The starting design is a 73-residue minibinder set against a DUF86 domain-containing protein.

Target sequence: MRDSTAKDLRLLRGTLIYIEDIEQTLNRFGRDYETFYHDRVFFNTISMCLMQIGEYTVGNSGFSEEFKEKNSGKVDWKRLRNMRNMFAHSYSTMNERQIFRMATEYIPVYKEFCRQELARLKKEGR

Starting binder: MSEAAKEVIELYKERASKIKKEIISYKKSGEKVPEEKKEELISALEFLYHFVKMKGGDPELLTQIKILLRKLQ

The two are predicted to dock like this:
């Protein structure tokens, strides 16, 4: 298994862990935007999970450029990077509605990609 | 630090503690600790580190988390 493939596998698993945290948080607090907007624990937890997910898409510690290019038709890498960059500056400048939509609408799509790609890479690495 | 931030920190401290207990259980039974359990603990500690740092939390806690992360990696 190439070193970049092993890292990409670890990052897929880490991404799925944070996605599961998002799902558990949504289950605990509800899929209700008004609750999200007003409950700082709900907001902070979702936002930090999304920040960590975005972190895996940038820089030398993130997915390899080869991995991202190969999957550019399946994943909106720019959207994930922009999400991470927004958090890196300030929570107070973030659009709560956009964060909630990311967690409830885009993350399920990204989860399915991560699950399928992890399974594919495990099969190929054997 | 706000009460909401303290609650998020406590939630992730409790999660990390639960995973540690599961790892200890594997070791006590003589079973190999699954790599996935180590990765779960690393993820919880990384969340906690970055969140505490962002909220201006206790520097001693940040140091303790970094030491734990080094031992796991």
């Amino acid at each position: 298994m190439r070193d970049s493939t092993a890292k990409d596998l670890r990052l897929l698993r880490g991404t799925l862990i944070y996605i599961e945290d998002i799902e558990q948080t949504l289950n605990r607090f509800g899929r209700d935007y008004e609750t999200f907007y007003h409950d700082r624990v709900f907001f902070n937890t979702i936002s930090m999970c999304l920040m960590q997910i975005g972190e895996y898409t940038v820089g030398n510690s993130g997915f390899s450029e080869e991995f991202k290019e190969k999957n550019s038709g399946k994943v909106d890498w720019k959207r994930l990077r922009n999400m991470r960059n927004m958090f890196a500056h300030s929570y107070s400048t973030m659009n709560e509605r956009q964060i909630f939509r990311m967690a409830t609408e885009y993350i399920p799509v990204y989860k399915e990609f991560c699950r399928q790609e992890l399974a594919r890479l495990k099969k190929e690495g054997r | 630090m706000s009460e909401a931030a303290k609650e998020v920190i406590e939630l992730y401290k409790e999660r990390a503690s639960k995973i540690k207990k599961e790892i200890i259980s594997y070791k006590k039974s003589g079973e190999k600790v699954p790599e996935e359990k180590k990765e779960e603990l690393i993820s919880a500690l990384e969340f906690l580190y970055h969140f505490v740092k962002m909220k201006g939390g206790d520097p001693e806690l940040l140091t303790q988390i970094k030491i734990l992360l080094r031992k796991l990696q």

Two binder helices meet a largely helical target surface. On helix 1, A4, E7 and V8 rest against target R40 and V41, while Y12 and R15 make polar contacts with target D21. Helix 2 runs from E39, paired with target R13, through S43, F47, H50 and F51 to M54, beside target Y91. All structures, gains and losses here are computed estimates, not measurements.

## Step 1: K55→E

The K55→E variant's engagement with the target likely fades. K55, on helix 2, lies near the like-charged target R40, so reversing its charge could remove a repulsion. Yet the variant has no reliably modelled position on the target, leaving the loss unexplained. K55 stays.

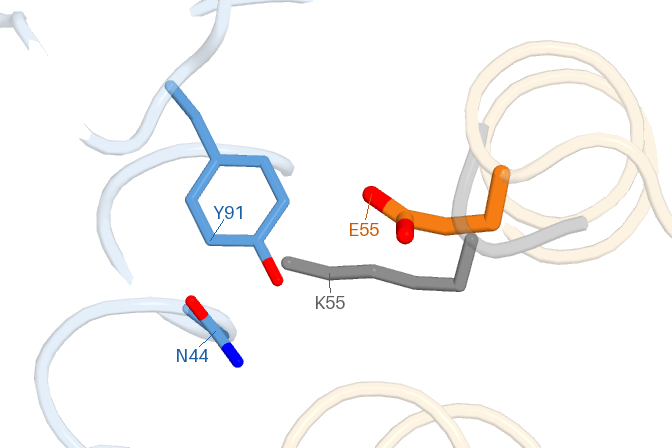
K55→E near target N44 and Y91, with the old side chain gray, the new one orange and target residues blue. Throughout, dashed lines are the polar contacts of just the one model drawn; the text follows the consensus of the predictions, so the two can differ.

## Step 2: K55→A

The change K55→A is predicted to destabilize binding. Alanine removes the charge near target R40 without adding another, but the complex is again uncertain. Both results suggest that this repulsion is not what limits binding.

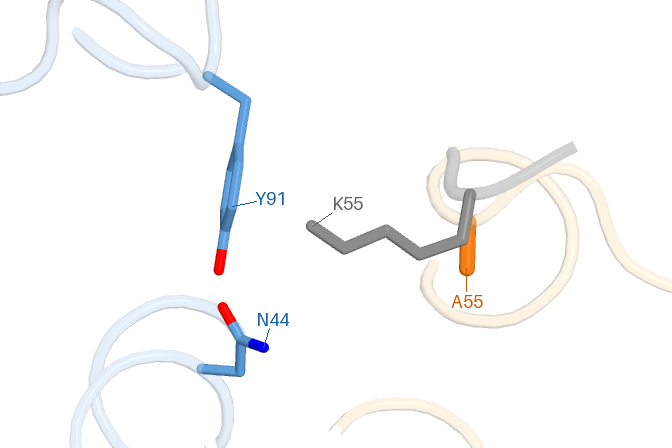
K55→A beside target N44 and Y91.

## Step 3: S43→E

In silico, the S43→E variant's affinity declines relative to the running best. S43, on helix 2, sits against target I17 and Y18, with a backbone hydrogen bond to Y18. No dependable placement emerges for glutamate, which may be too long or too charged for these hydrophobic neighbours.

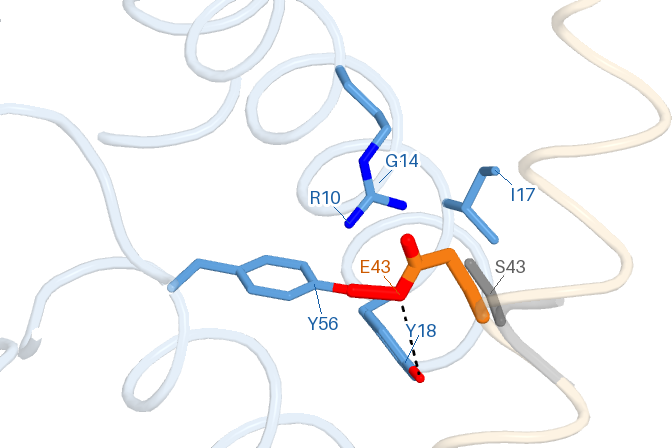
S43→E among target R10, G14, I17, Y18 and Y56.

## Step 4: E39→A, E46→D, M54→L

With E39→A, E46→D and M54→L, all on helix 2, predicted affinity rises above the running best. A39 loses the salt bridge to target R13 but still touches it. The shorter D46 keeps the hydrogen bond to target Y56. L54 only grazes target M48 and Y91, whereas methionine packed against Y91. These contacts do not explain the gain, and no single change can be credited. All three carry forward.

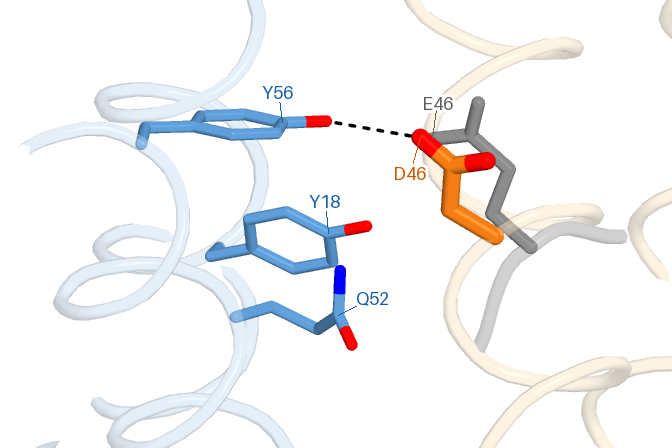
E46→D with target Y18, Q52 and Y56.

## Step 5: F51→Y

The F51→Y variant is predicted to bind far less strongly than the running best. F51, on helix 2, lies against target N44 and M48. Tyrosine adds a hydroxyl that may be hard to accommodate there, though the modelled complex is too uncertain to show this.

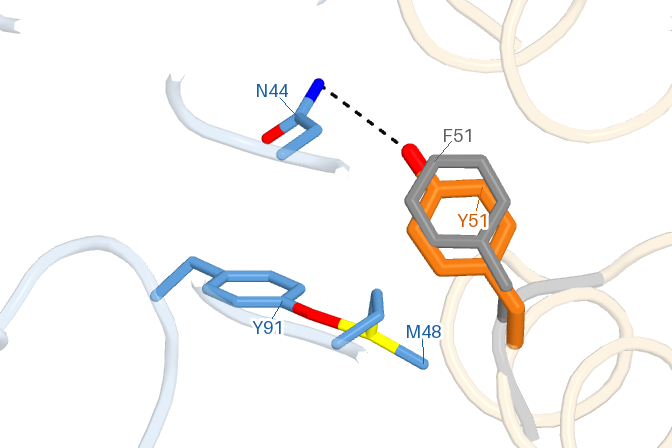
F51→Y near target N44, M48 and Y91.

## Step 6: A4→M, D46→M, K55→L

Computed affinity after A4→M, D46→M and K55→L stands far below that of the running best. Beforehand, A4 nestles against target R40 and V41, D46 hydrogen-bonds to target Y56, and K55 brushes target N44. The variant cannot be placed reliably. Added bulk or lost polarity could be responsible, but the changes cannot be separated, and all are dropped.

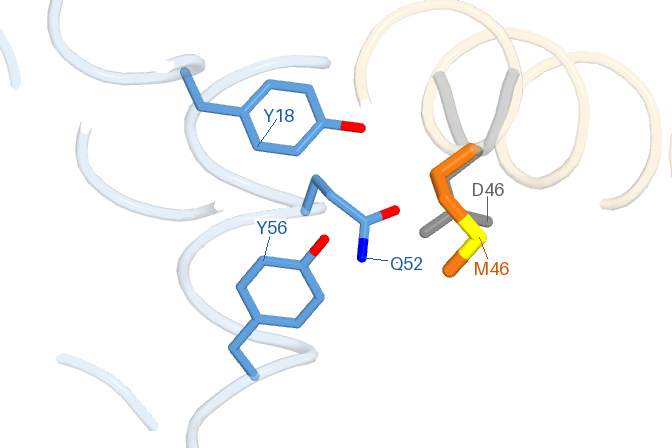
D46→M with target Y18, Q52 and Y56.

## Step 7: R15→Y

With R15→Y, modelled engagement with the target fades sharply. R15, on helix 1, forms a salt bridge with target D21 that neutral tyrosine cannot reproduce. No trustworthy complex results, which suggests that this charge pair is an important anchor.

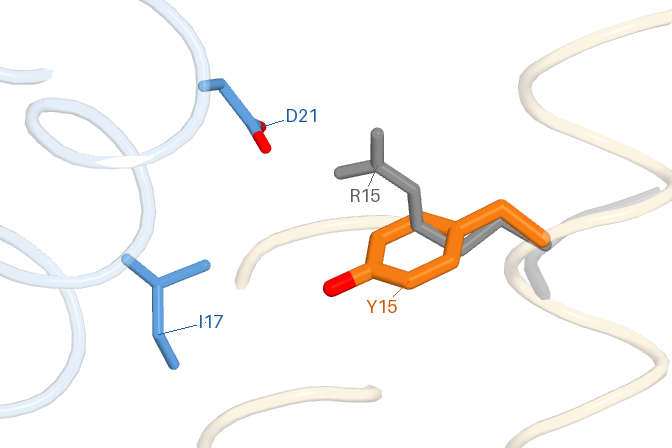
R15→Y, laid onto the earlier design's pose, with target I17 and D21.

## Step 8: H50→N

The computed verdict on H50→N is that it stabilizes binding. At this helix 2 position, both side chains touch target Q52 and hydrogen-bond to it, so the contacts do not distinguish them. The smaller amide may simply fit more comfortably. N50 joins the running best.

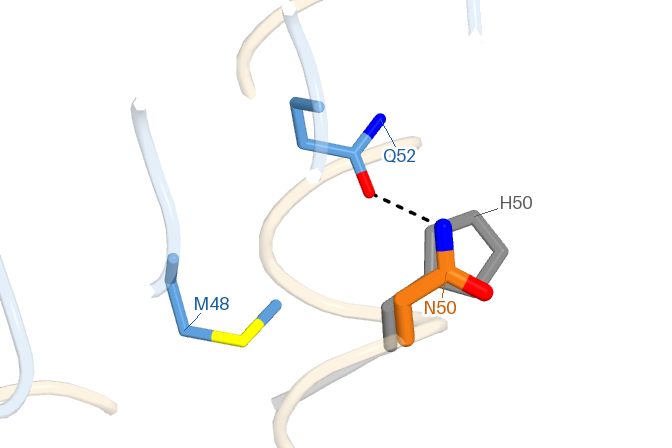
H50→N beside target M48 and Q52.

## Step 9: N50→K

In silico, affinity with N50→K declines relative to the running best. Lysine keeps the hydrogen bond to target Q52 and also reaches target M48. Elsewhere, however, A39 leaves target R13 and D46 loses its bond to target Y56. The longer chain may shift how helix 2 sits.

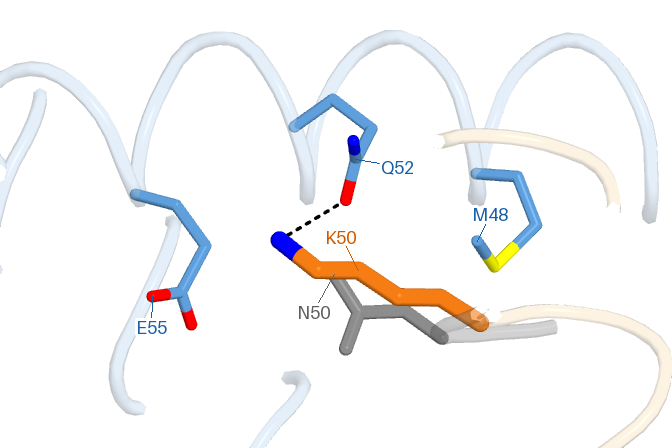
N50→K with target M48, Q52 and E55.

## Step 10: N50→R

The N50→R variant's predicted affinity sinks below the running best. Arginine retains the hydrogen bond to target Q52 and spreads over target M48, M51 and E55, but the wider contact brings no benefit. Alongside the lysine result, this suggests a preference for a short, neutral side chain. N50 stays.

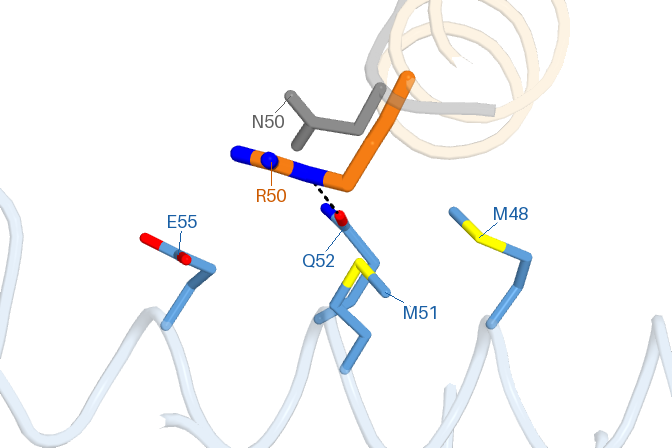
N50→R among target M48, M51, Q52 and E55.

## Step 11: F47→L

The F47→L variant is expected to bind more strongly than the running best. F47, in the middle of helix 2, contacts target Y18, M48 and C49. Leucine keeps these and adds target Q52, although S43 loses touch with target I17. A branched aliphatic group may match this hydrophobic patch better than a flat ring. L47 carries forward.

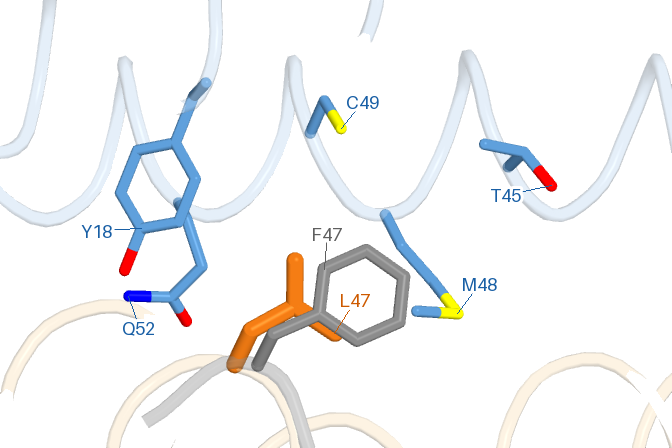
F47→L among target Y18, T45, M48, C49 and Q52.

## Step 12: F51→Y

Modelled affinity after F51→Y, now alongside L47 and N50, stands below that of the running best. Tyrosine trades packing against target N44 for a hydrogen bond, keeps target M48 and reaches target M51. D46 gains packing with target Y56, while L47 loses target Q52. The new bond may not repay the cost of fitting a larger side chain.

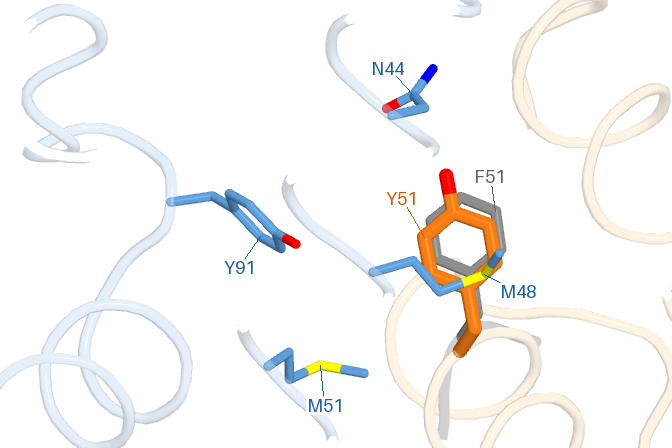
F51→Y with target N44, M48, M51 and Y91.

## Step 13: S43→A

The S43→A variant's engagement with the target is predicted to intensify. Alanine keeps the contact with target Y18, including the backbone hydrogen bond, and restores packing against target I17. Binder I42 also meets target R10. A methyl group plausibly suits this snug, nonpolar spot better than a hydroxyl. A43 is kept.

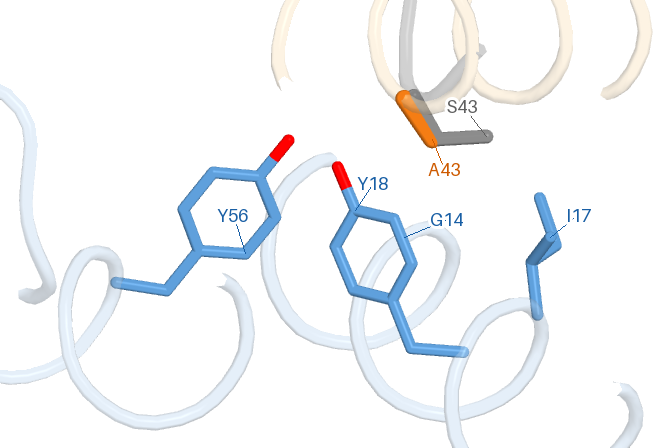
S43→A among target G14, I17, Y18 and Y56.

## Step 14: D46→W

The change D46→W is computed to be strongly destabilizing for binding. A bulky indole replaces the small carboxylate that hydrogen-bonds to target Y56, and the binder's placement becomes uncertain. Crowding and loss of that bond are both plausible causes.

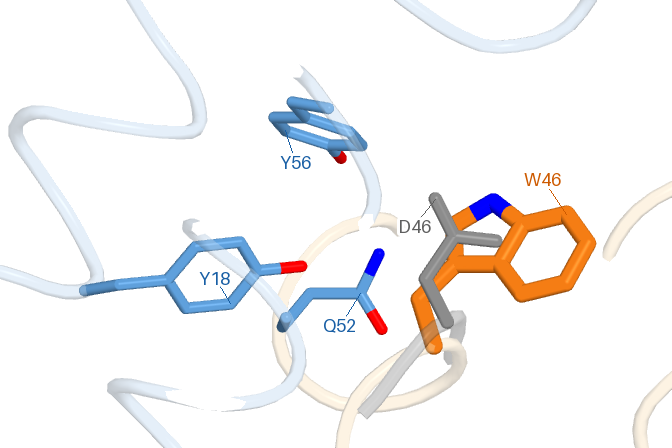
D46→W near target Y18, Q52 and Y56.

## Step 15: A43→L

In silico, the A43→L variant's affinity declines steeply relative to the running best. Leucine keeps the backbone bond to target Y18 but packs against target G14 and Y56 instead of I17 and Y18. Binder E7, A39 and E40 lose contacts, while V8, Y12 and K55 gain others. This rearrangement suggests that there is too little room for leucine.

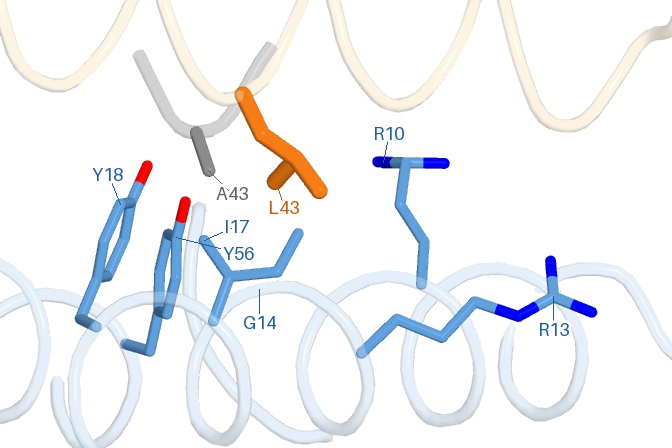
A43→L among target R10, R13, G14, I17, Y18 and Y56.

## Step 16: V8→M

With V8→M, predicted affinity sinks far below the running best. V8, on helix 1, only skims target V41, N44 and T45, yet the longer methionine yields no credible complex. Light contact need not mean spare room, and the extra length may push the helices apart.

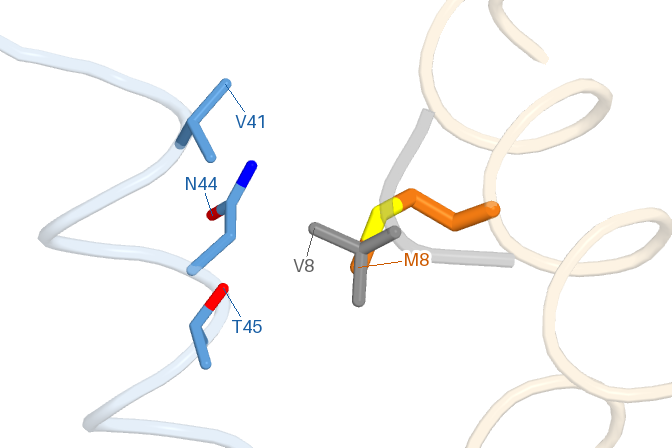
V8→M beside target V41, N44 and T45.

## Step 17: F51→Q

The F51→Q variant is predicted to bind more strongly than the running best. Glutamine keeps target M48 and gives up target N44, while V8 now settles against target N44, T45 and M48. Binder E7 loses target V41, and E36 loses its packing and salt bridge with target R13. Removing the ring may let helix 1 sit closer around V8. Q51 carries forward.

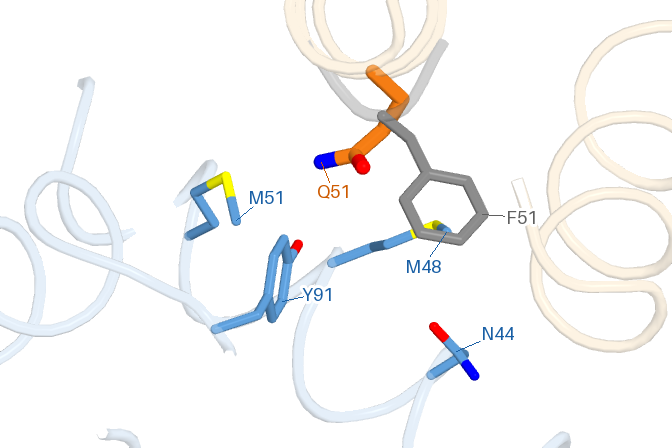
F51→Q with target N44, M48, M51 and Y91.

## Step 18: E35→D

Computed affinity after E35→D stands about level with that of the running best. E35, on helix 2, hardly reaches target R13, whereas both D35 and E36 form salt bridges to it in the variant. Such pairs at the interface edge may add little because water competes for them. E35 stays.

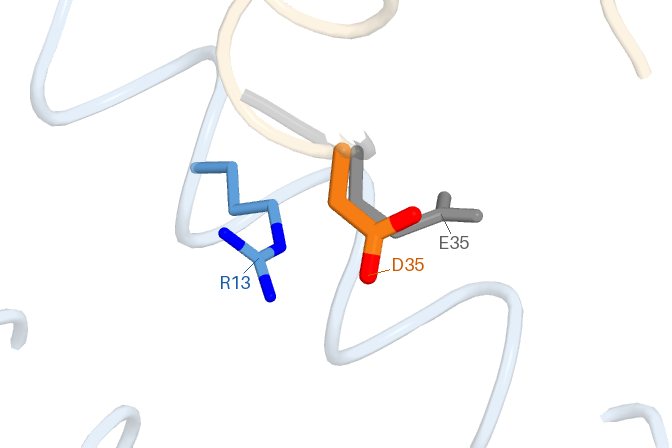
E35→D beside target R13.

## The best design and what the target favors

The design from step 17 is the overall best, with predicted binding far better than the start. It carries E39→A, S43→A, E46→D, F47→L, H50→N, F51→Q and M54→L.

Final binder: MSEAAKEVIELYKERASKIKKEIISYKKSGEKVPEEKKAELIAALDLLYNQVKLKGGDPELLTQIKILLRKLQ

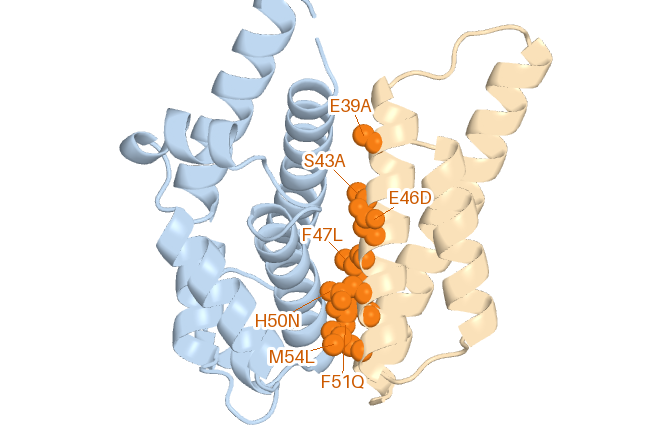
The final complex, with the target pale blue, the binder pale orange and side chains that differ from the start as orange spheres.

The predictions favor compact side chains along binder helix 2: alanine at 43 against target I17 and Y18, leucine at 47 against target Y18 and M48, and glutamine rather than an aromatic ring at 51. Short polar residues complete this face, with D46 hydrogen-bonding to target Y56 and N50 to target Q52. On helix 1, they favor keeping valine at 8 and the R15 salt bridge to target D21, which Y12 also contacts.

They disfavor added bulk at binder positions 8, 43 and 46, long positive side chains at 50, tyrosine at 15 or 51, and glutamate or alanine in place of K55. Extra salt bridges to target R13 bring no clear predicted gain, so a close fit at the centre appears to matter more than added contacts at the edge.